Q: What surface of the target, a polyketide cyclase from Actinomycetes, does this nanobody cover?

The target: MQSTATTTVARPIDAVWATLIDHEGMSNWGPGISVTIDQPGTPAPNGLGAVRRISAPGPAPAIVEEVVTFDAPNVFGYKARSGVPFPGYSGEVRLTSEGSGTRIDYTLNSTASFPPVKLALTAINQVLLRLFAKAASKA

The starting nanobody: QVQLAESGGGLVQPGGSLRLSCSASGGTSGLFMMGWYRQAPGKQRELVASILLFLLSITNYADSVKGRFTISRDNVEKRVYLEMNNLKPEDTAVYYCNAVSPTAEYWGQGTQVTVSS

Backbone model:
Amino acid sequence: MQSTATTTVARPIDAVWATLIDHEGMSNWGPGISVTIDQPGTPAPNGLGAVRRISAPGPAPAIVEEVVTFDAPNVFGYKARSGVPFPGYSGEVRLTSEGSGTRIDYTLNSTASFPPVKLALTAINQVLLRLFAKAASKA
Amino acid sequence: QVQLAESGGGLVQPGGSLRLSCSASGGTSGLFMMGWYRQAPGKQRELVASILLFLLSITNYADSVKGRFTISRDNVEKRVYLEMNNLKPEDTAVYYCNAVSPTAEYWGQGTQVTVSS
Repeated sequence: MQSTATTTVARPIDAVWATLIDHEGMSNWGPGISVTIDQPGTPAPNGLGAVRRISAPGPAPAIVEEVVTFDAPNVFGYKARSGVPFPGYSGEVRLTSEGSGTRIDYTLNSTASFPPVKLALTAINQVLLRLFAKAASKA
Repeated sequence: QVQLAESGGGLVQPGGSLRLSCSASGGTSGLFMMGWYRQAPGKQRELVASILLFLLSITNYADSVKGRFTISRDNVEKRVYLEMNNLKPEDTAVYYCNAVSPTAEYWGQGTQVTVSS
């Protein structure tokens, strides 16, 4: 199952991409969010094979994600290694130039078939897109 | 098997407050959401409030309880609370704890809340 959320930002695609791949900069998206790099990617440190660790205050374990798609400046994809209760959890952010701005298509996936999972994916996706779009607008 | 234990129900006067608690035990590692439903006599069970149990604690409320009820979660354990304020006679129901995994839903036995003068 999957959920896709879409928005536009009034920034060029390269600026939006720079915000997207700044993994540690995600720490500034909200209070208490901490992102560290467990393993750099190759050849780009923030690209393919990079492993990021995302944590926040509370009982939830840290989310560990691996970058699995890095087609600059258009497609960024990641999959969860741990910390997410959904089987086969992955995310994909697709950027498309639209005039002087950028369209963002943010897709979350899971291999789950139980309908309540899609409702949760949709709620998470809307929050992630809002946080990312806000950060990208300030670049 | 996930087991849910509710507490905190009772009798209260209109305008009063109650706090419900629910804890989940057993195979809880896959739970991603918990919440509260209620059922009054002769009515269908309805959602009252829900909260996500992982990194983002996104909440949802029925319109009839917004501004009066607050769902929250324990920072350490699979436990949720429902703070019920400004209670009204129409809030009288059996309140059920609910927990959701990627494959199943689980229900508590229910706790009675009665709002009466």

A: A largely hydrophobic patch, made of a helical stretch from Pro116 to Leu131, the loop around Pro85 and Phe86, and nearby Ile63 and Phe114. Both chains are numbered sequentially, without antibody conventions. All structures and binding outcomes here are model predictions, not measurements.

Q: The first candidate has F54Y and A104K. Binder Phe54, in CDR2, rests on target Pro85, Phe86 and Ile124; Ala104, in CDR3, grazes Phe114. Gain, loss or neutral?

A: A large predicted gain, making this the current lead. Tyr54 lies against Ile63 and Ile124, while Lys104 still only grazes Phe114. The contacts don't reveal which mutation helps.

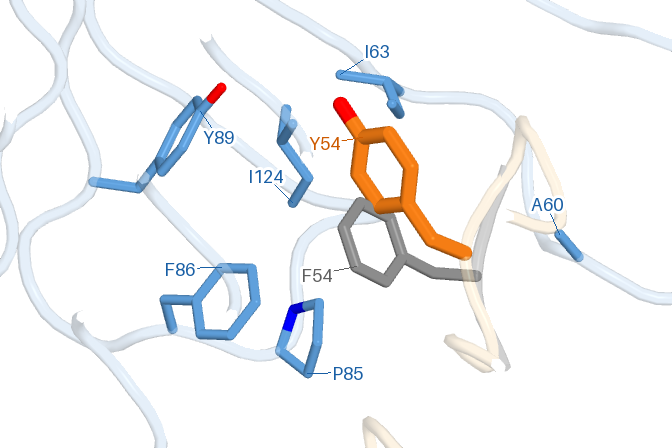
F54Y near target Ile63, Pro85, Phe86 and Ile124, with the old side chain gray, the new one orange and target residues blue. Each close-up shows one of several predicted models, with close polar atoms joined by dashes; the text counts only contacts that most of the models share.

Q: Next come Y54F, L56F and S101T. Tyr54 touches target Ile63 and Ile124, Leu56 brushes Val127 and Leu131, and Ser101 brushes Phe114. How does this rank?

A: Above the current lead in predicted binding, so all three carry forward. Phe54 adds target Val84, Pro85 and Phe86, and Phe56 settles onto Ile124, Val127, Leu128 and Leu131. Thr101 stays peripheral, and binder Leu55 leaves target Ile54, Ser55 and Ala56. Fuller aromatic coverage of the hydrophobic patch is a plausible reason.

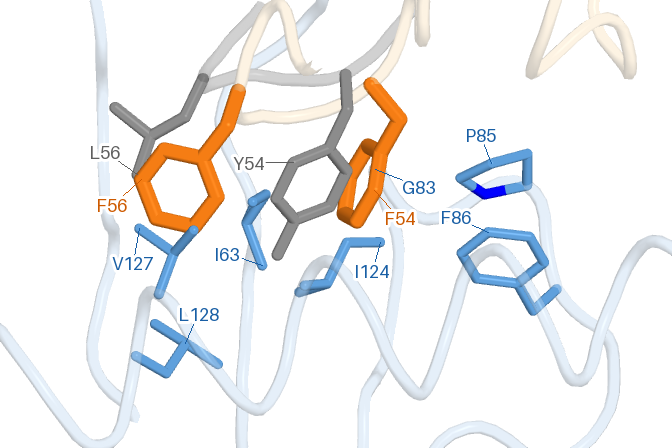
Y54F and L56F with target Ile63, Pro85, Phe86, Ile124, Val127 and Leu128.

Q: In CDR3, Val100 sits on target Pro116 and Pro102 on Pro87. Are V100A and P102V a good idea or a bad one?

A: Neither; predicted binding holds about steady, and the current lead stays. Ala100 keeps Pro116, and Val102 adds Phe86 and Val117. The binder shifts, bringing its Met33 and Leu47 onto the helix but pulling Phe54 off Ile63, Val84 and Ile124. These changes may cancel.

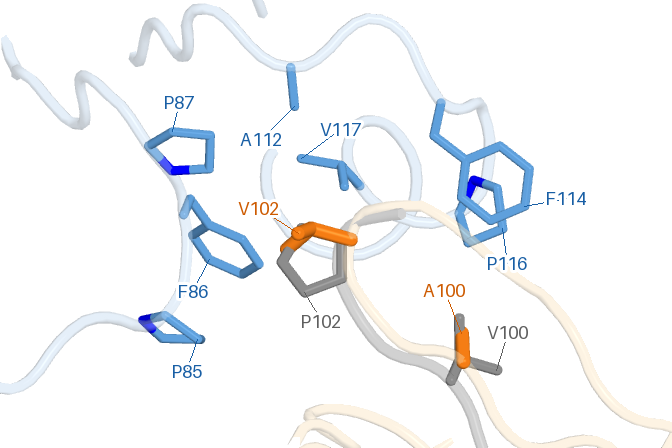
P102V and V100A near target Phe86, Pro87, Pro116 and Val117.

Q: How would you label L52A, V100Q and K104R? Leu52 contacts target Ile124, Val100 contacts Pro116, and Lys104 skims Phe114.

A: A large predicted loss. Gln100 and Arg104 keep their predecessors' partners, but Ala52 has no steady contact, and binder Phe54 loses Ile63 and Val84. Shrinking position 52 may remove support for CDR2, though its effect isn't isolated.

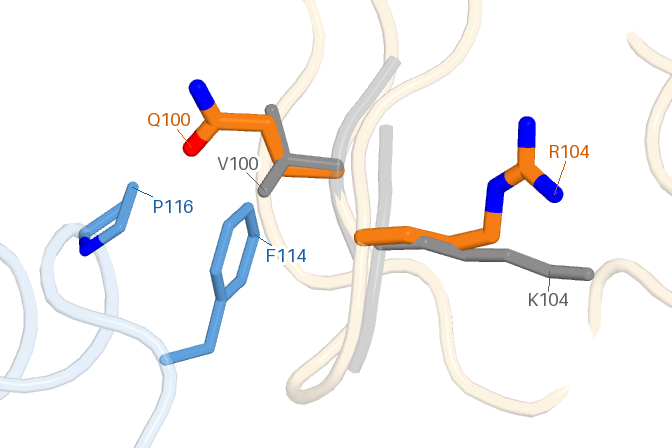
V100Q and K104R beside target Phe114 and Pro116.

Q: Where do V100P, T101S and P102V rank? The original residues meet target Pro116, Phe114 (lightly) and Pro87, respectively.

A: Far below the current lead, by prediction. Pro100 and Ser101 keep those partners, and Val102 again adds Phe86 and Val117, while binder Phe54 loses Ile63 and Val84. Since Val102 appears in a neutral candidate, backbone strain from Pro100 is a possible cause; the contacts alone don't explain the difference.

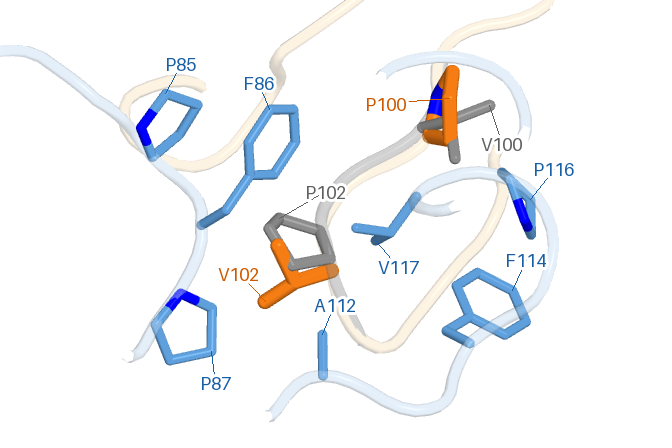
P102V and V100P near target Phe86, Pro87, Pro116 and Val117.

Q: Phe54 spans target Ile63, Val84, Pro85, Phe86 and Ile124, and Val100 touches Pro116. Would F54L with V100W be a good move?

A: No, predicted affinity falls sharply. Trp100 adds Phe114, but Leu54 misses Ile63 and Val84, and binder Phe32 loses Pro85. Leucine may lack the ring's reach, though the bulky tryptophan could also be responsible.

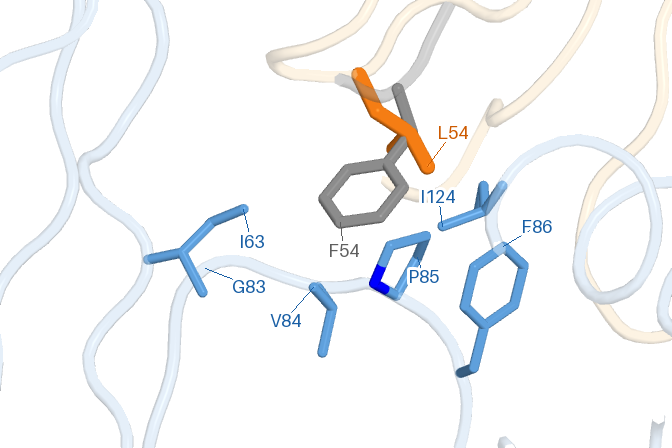
F54L among target Ile63, Val84, Pro85, Phe86 and Ile124.

Q: L52G and P102K replace residues that touch target Ile124 and Pro87. Gain, loss or neutral?

A: A large computed loss. Gly52 has no steady partner, Lys102 lies on Pro85, and the binder shifts, its Phe32 leaving Pro116 and its Phe54 leaving Ile63 and Val84. Removing one side chain and putting a charge beside a nonpolar loop could both hurt.

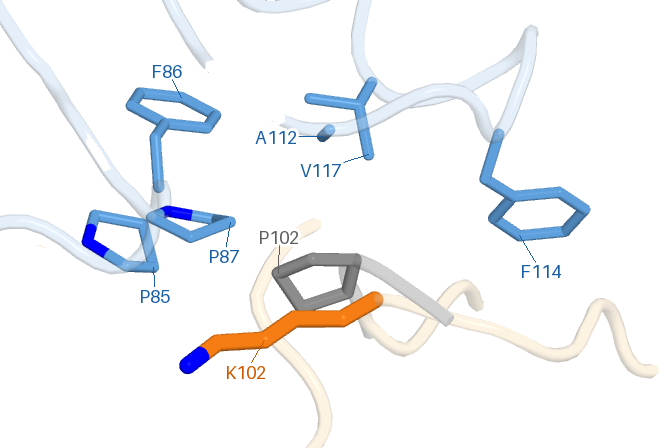
P102K near target Pro85, Phe86 and Pro87.

Q: Gly30, in CDR1, just reaches target Pro85, and Leu52 rests on Ile124. How do G30D and L52H compare with the current lead?

A: They rank above it in predicted binding, and both carry forward. Asp30 sits against Pro85, and His52 meets Ala120 instead of Ile124. Position 30 gains a side chain while 52 keeps its bulk, which may improve the fit, but neither can be credited alone.

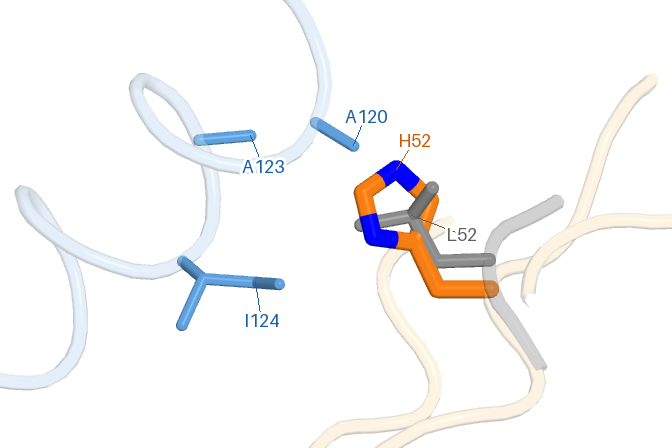
L52H beside target Ala120, Ala123 and Ile124.

Q: Are D30W and F54I wise? Asp30 touches target Pro85, and Phe54 bridges Ile63, the Pro85 loop and Ile124.

A: No, modelled binding drops. Trp30 keeps Pro85, but Ile54 misses Ile63 and Val84, and binder Phe32 loses Pro85. This echoes Leu54, suggesting that a branched aliphatic side chain fills this space less well than a ring.

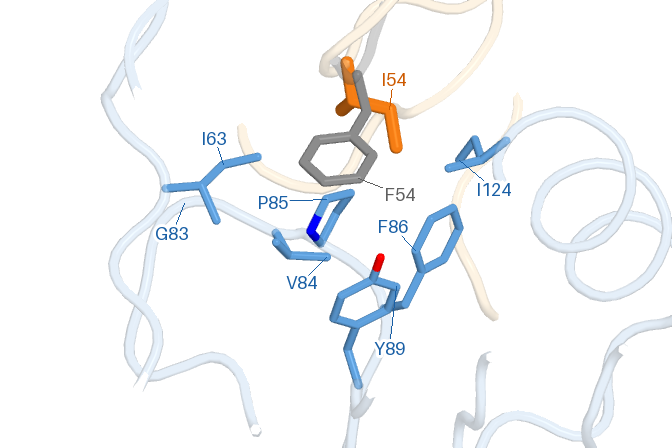
F54I among target Ile63, Val84, Pro85, Phe86 and Ile124.

Q: Ile58 lies on target Ala123, Ile124 and Val127, and Pro102 now touches both Phe86 and Pro87. What label do I58Q and P102G get?

A: A large predicted loss. Gln58 retains only Ala123, and Gly102 merely brushes its surroundings. Both mutations give up nonpolar contact, and glycine may also loosen CDR3.

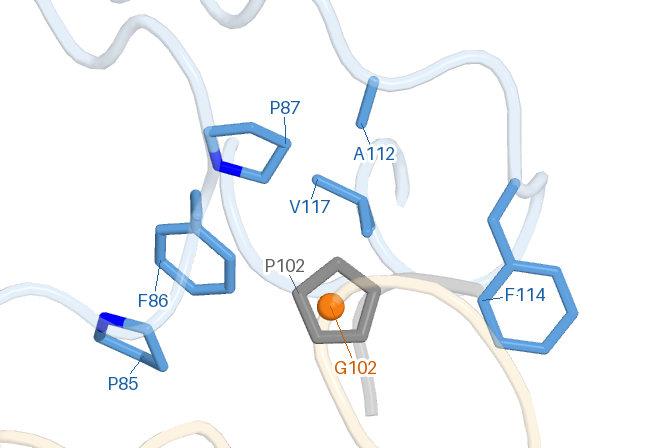
P102G near target Pro85, Phe86, Pro87 and Val117.

Q: How do F56L and P102V rank? Phe56 covers target Ile124, Val127, Leu128 and Leu131; Pro102 covers Phe86 and Pro87.

A: Below the current lead, as modelled. Val102 adds Val117, but Leu56 only skims the helix. Binder Leu55 picks up target Ser55, Ala56 and Ala60, while Phe54 loses Ile63 and Val84. The missing ring at 56 is the likelier cause.

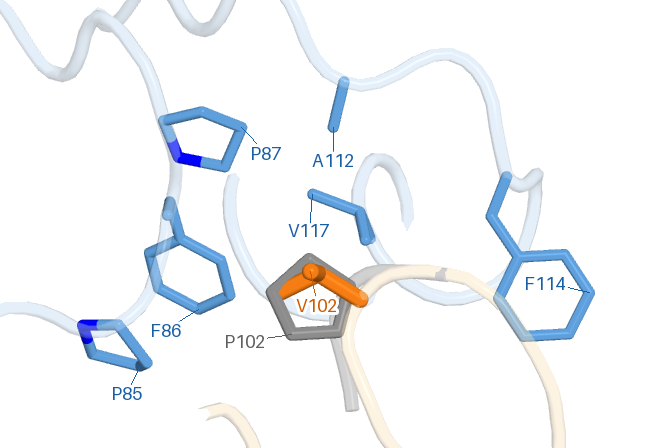
P102V near target Phe86, Pro87 and Val117.

Q: What about F54S, L55V and I58F, good or bad? Phe54 bridges the target's loop and helix, Leu55 grazes Ile63, Ile124 and Leu128, and Ile58 rests on Ala123, Ile124 and Val127.

A: Bad, with a steep predicted drop. Ser54 just brushes Ala60. Val55 meets target Ile54, Ser55, Ala56 and Ile63, and Phe58 meets Ile124, Val127 and Leu128, while binder Phe56 loses Ile124 and Val127. Serine probably leaves a hydrophobic gap, and Phe58 may crowd out Phe56.

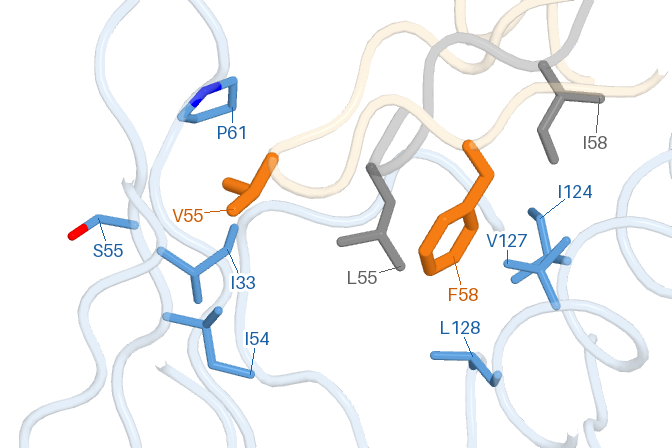
L55V and I58F with target Ile54, Ser55, Ile124, Val127 and Leu128.

Q: F56A and P102L alter the residues lying on the target's helix and on its Phe86 and Pro87. Gain, loss or neutral?

A: A large predicted loss. The binder can't be placed reliably, so there are no new contacts to interpret. Losing the ring at 56 is a reasonable suspect, but Leu102 may contribute.

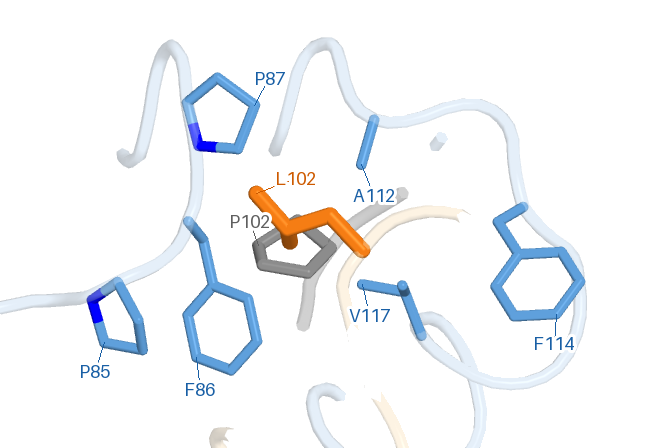
P102L near target Phe86, Pro87 and Val117.

Q: Leu55 lightly touches target Ile63, Ile124 and Leu128, and Thr103 lightly touches Phe114. Where do L55G and T103V fall?

A: Below the current lead in computed binding. Gly55 skims target Ala56, Pro57, Ala60 and Ile63, and Val103 still skims Phe114. Binder Phe54 loses Ile63 and Val84, and Phe56 loses Ile124, so a flexible glycine between them may unsettle both rings.

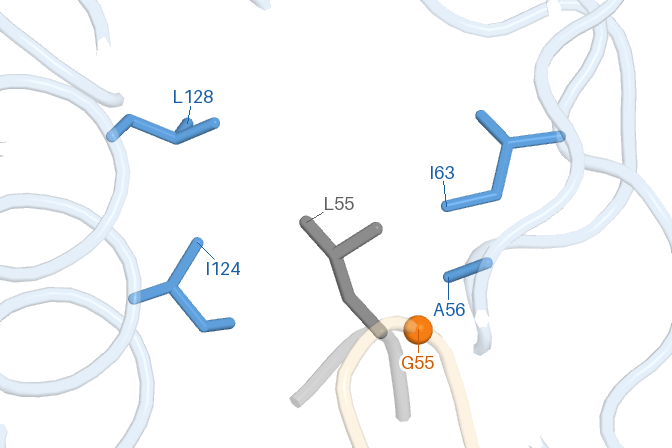
L55G near target Ala56, Ile63, Ile124 and Leu128.

Q: Is F56L with K104R a good idea? Phe56 lies along the target's helix from Ile124 to Leu131, and Lys104 grazes Phe114.

A: No, predicted affinity declines. Leu56 holds only Val127, while Arg104 grazes Phe114 as before. Leucine again covers less of the helix, which probably explains the drop.

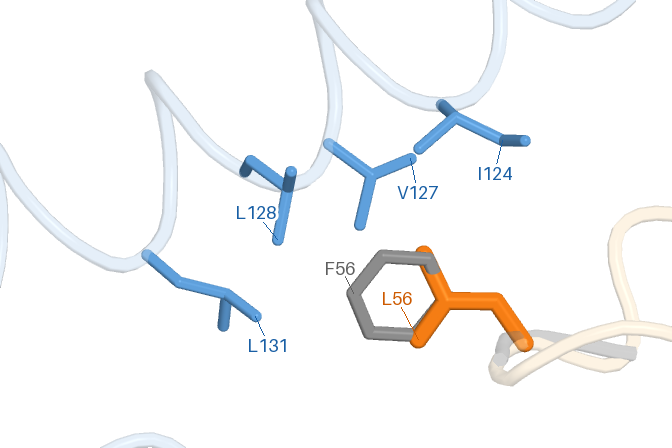
F56L beside target Ile124, Val127, Leu128 and Leu131.

Q: Which design is best overall?

A: The lead established by G30D and L52H, which also carries L56F, S101T and A104K, with Phe54 restored. It is predicted to bind far better than the start, with a confidently modelled interface.

Its sequence: QVQLAESGGGLVQPGGSLRLSCSASGGTSDLFMMGWYRQAPGKQRELVASIHLFLFSITNYADSVKGRFTISRDNVEKRVYLEMNNLKPEDTAVYYCNAVTPTKEYWGQGTQVTVSS

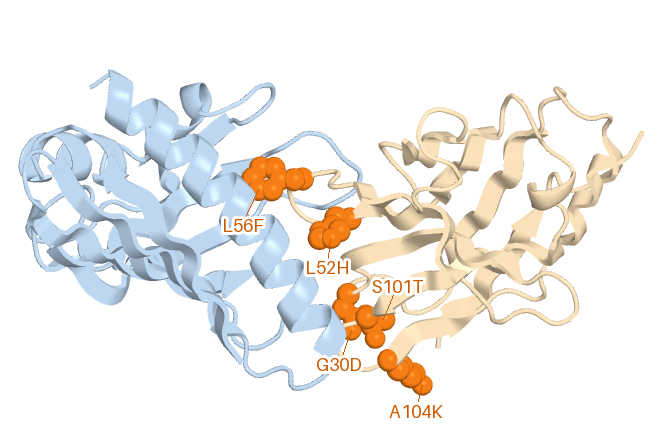
The final complex, with the target pale blue, the binder pale orange and side chains that differ from the start as orange spheres.

Q: What does this target want from a binder?

A: The predictions favor broad hydrophobic contact, chiefly from CDR2. They favor an aromatic ring at binder position 54 between target Ile63, the Pro85 loop and Ile124, with Phe56 and Ile58 along the helix. Binder Phe32, never varied, also links loop and helix. Position 52 seems to need bulk, such as histidine against Ala120. Aspartate suits position 30 beside Pro85, and proline suits 102 on Phe86 and Pro87, with valine sometimes tolerated.

Because mutations come in groups, individual preferences remain inferences. Still, the predictions argue against losing either ring at 54 or 56, shrinking 52, placing glycine at 55 or 102, or putting glutamine at 58 or lysine at 102. Extra contacts elsewhere bring no predicted gain when those two rings lose their footing.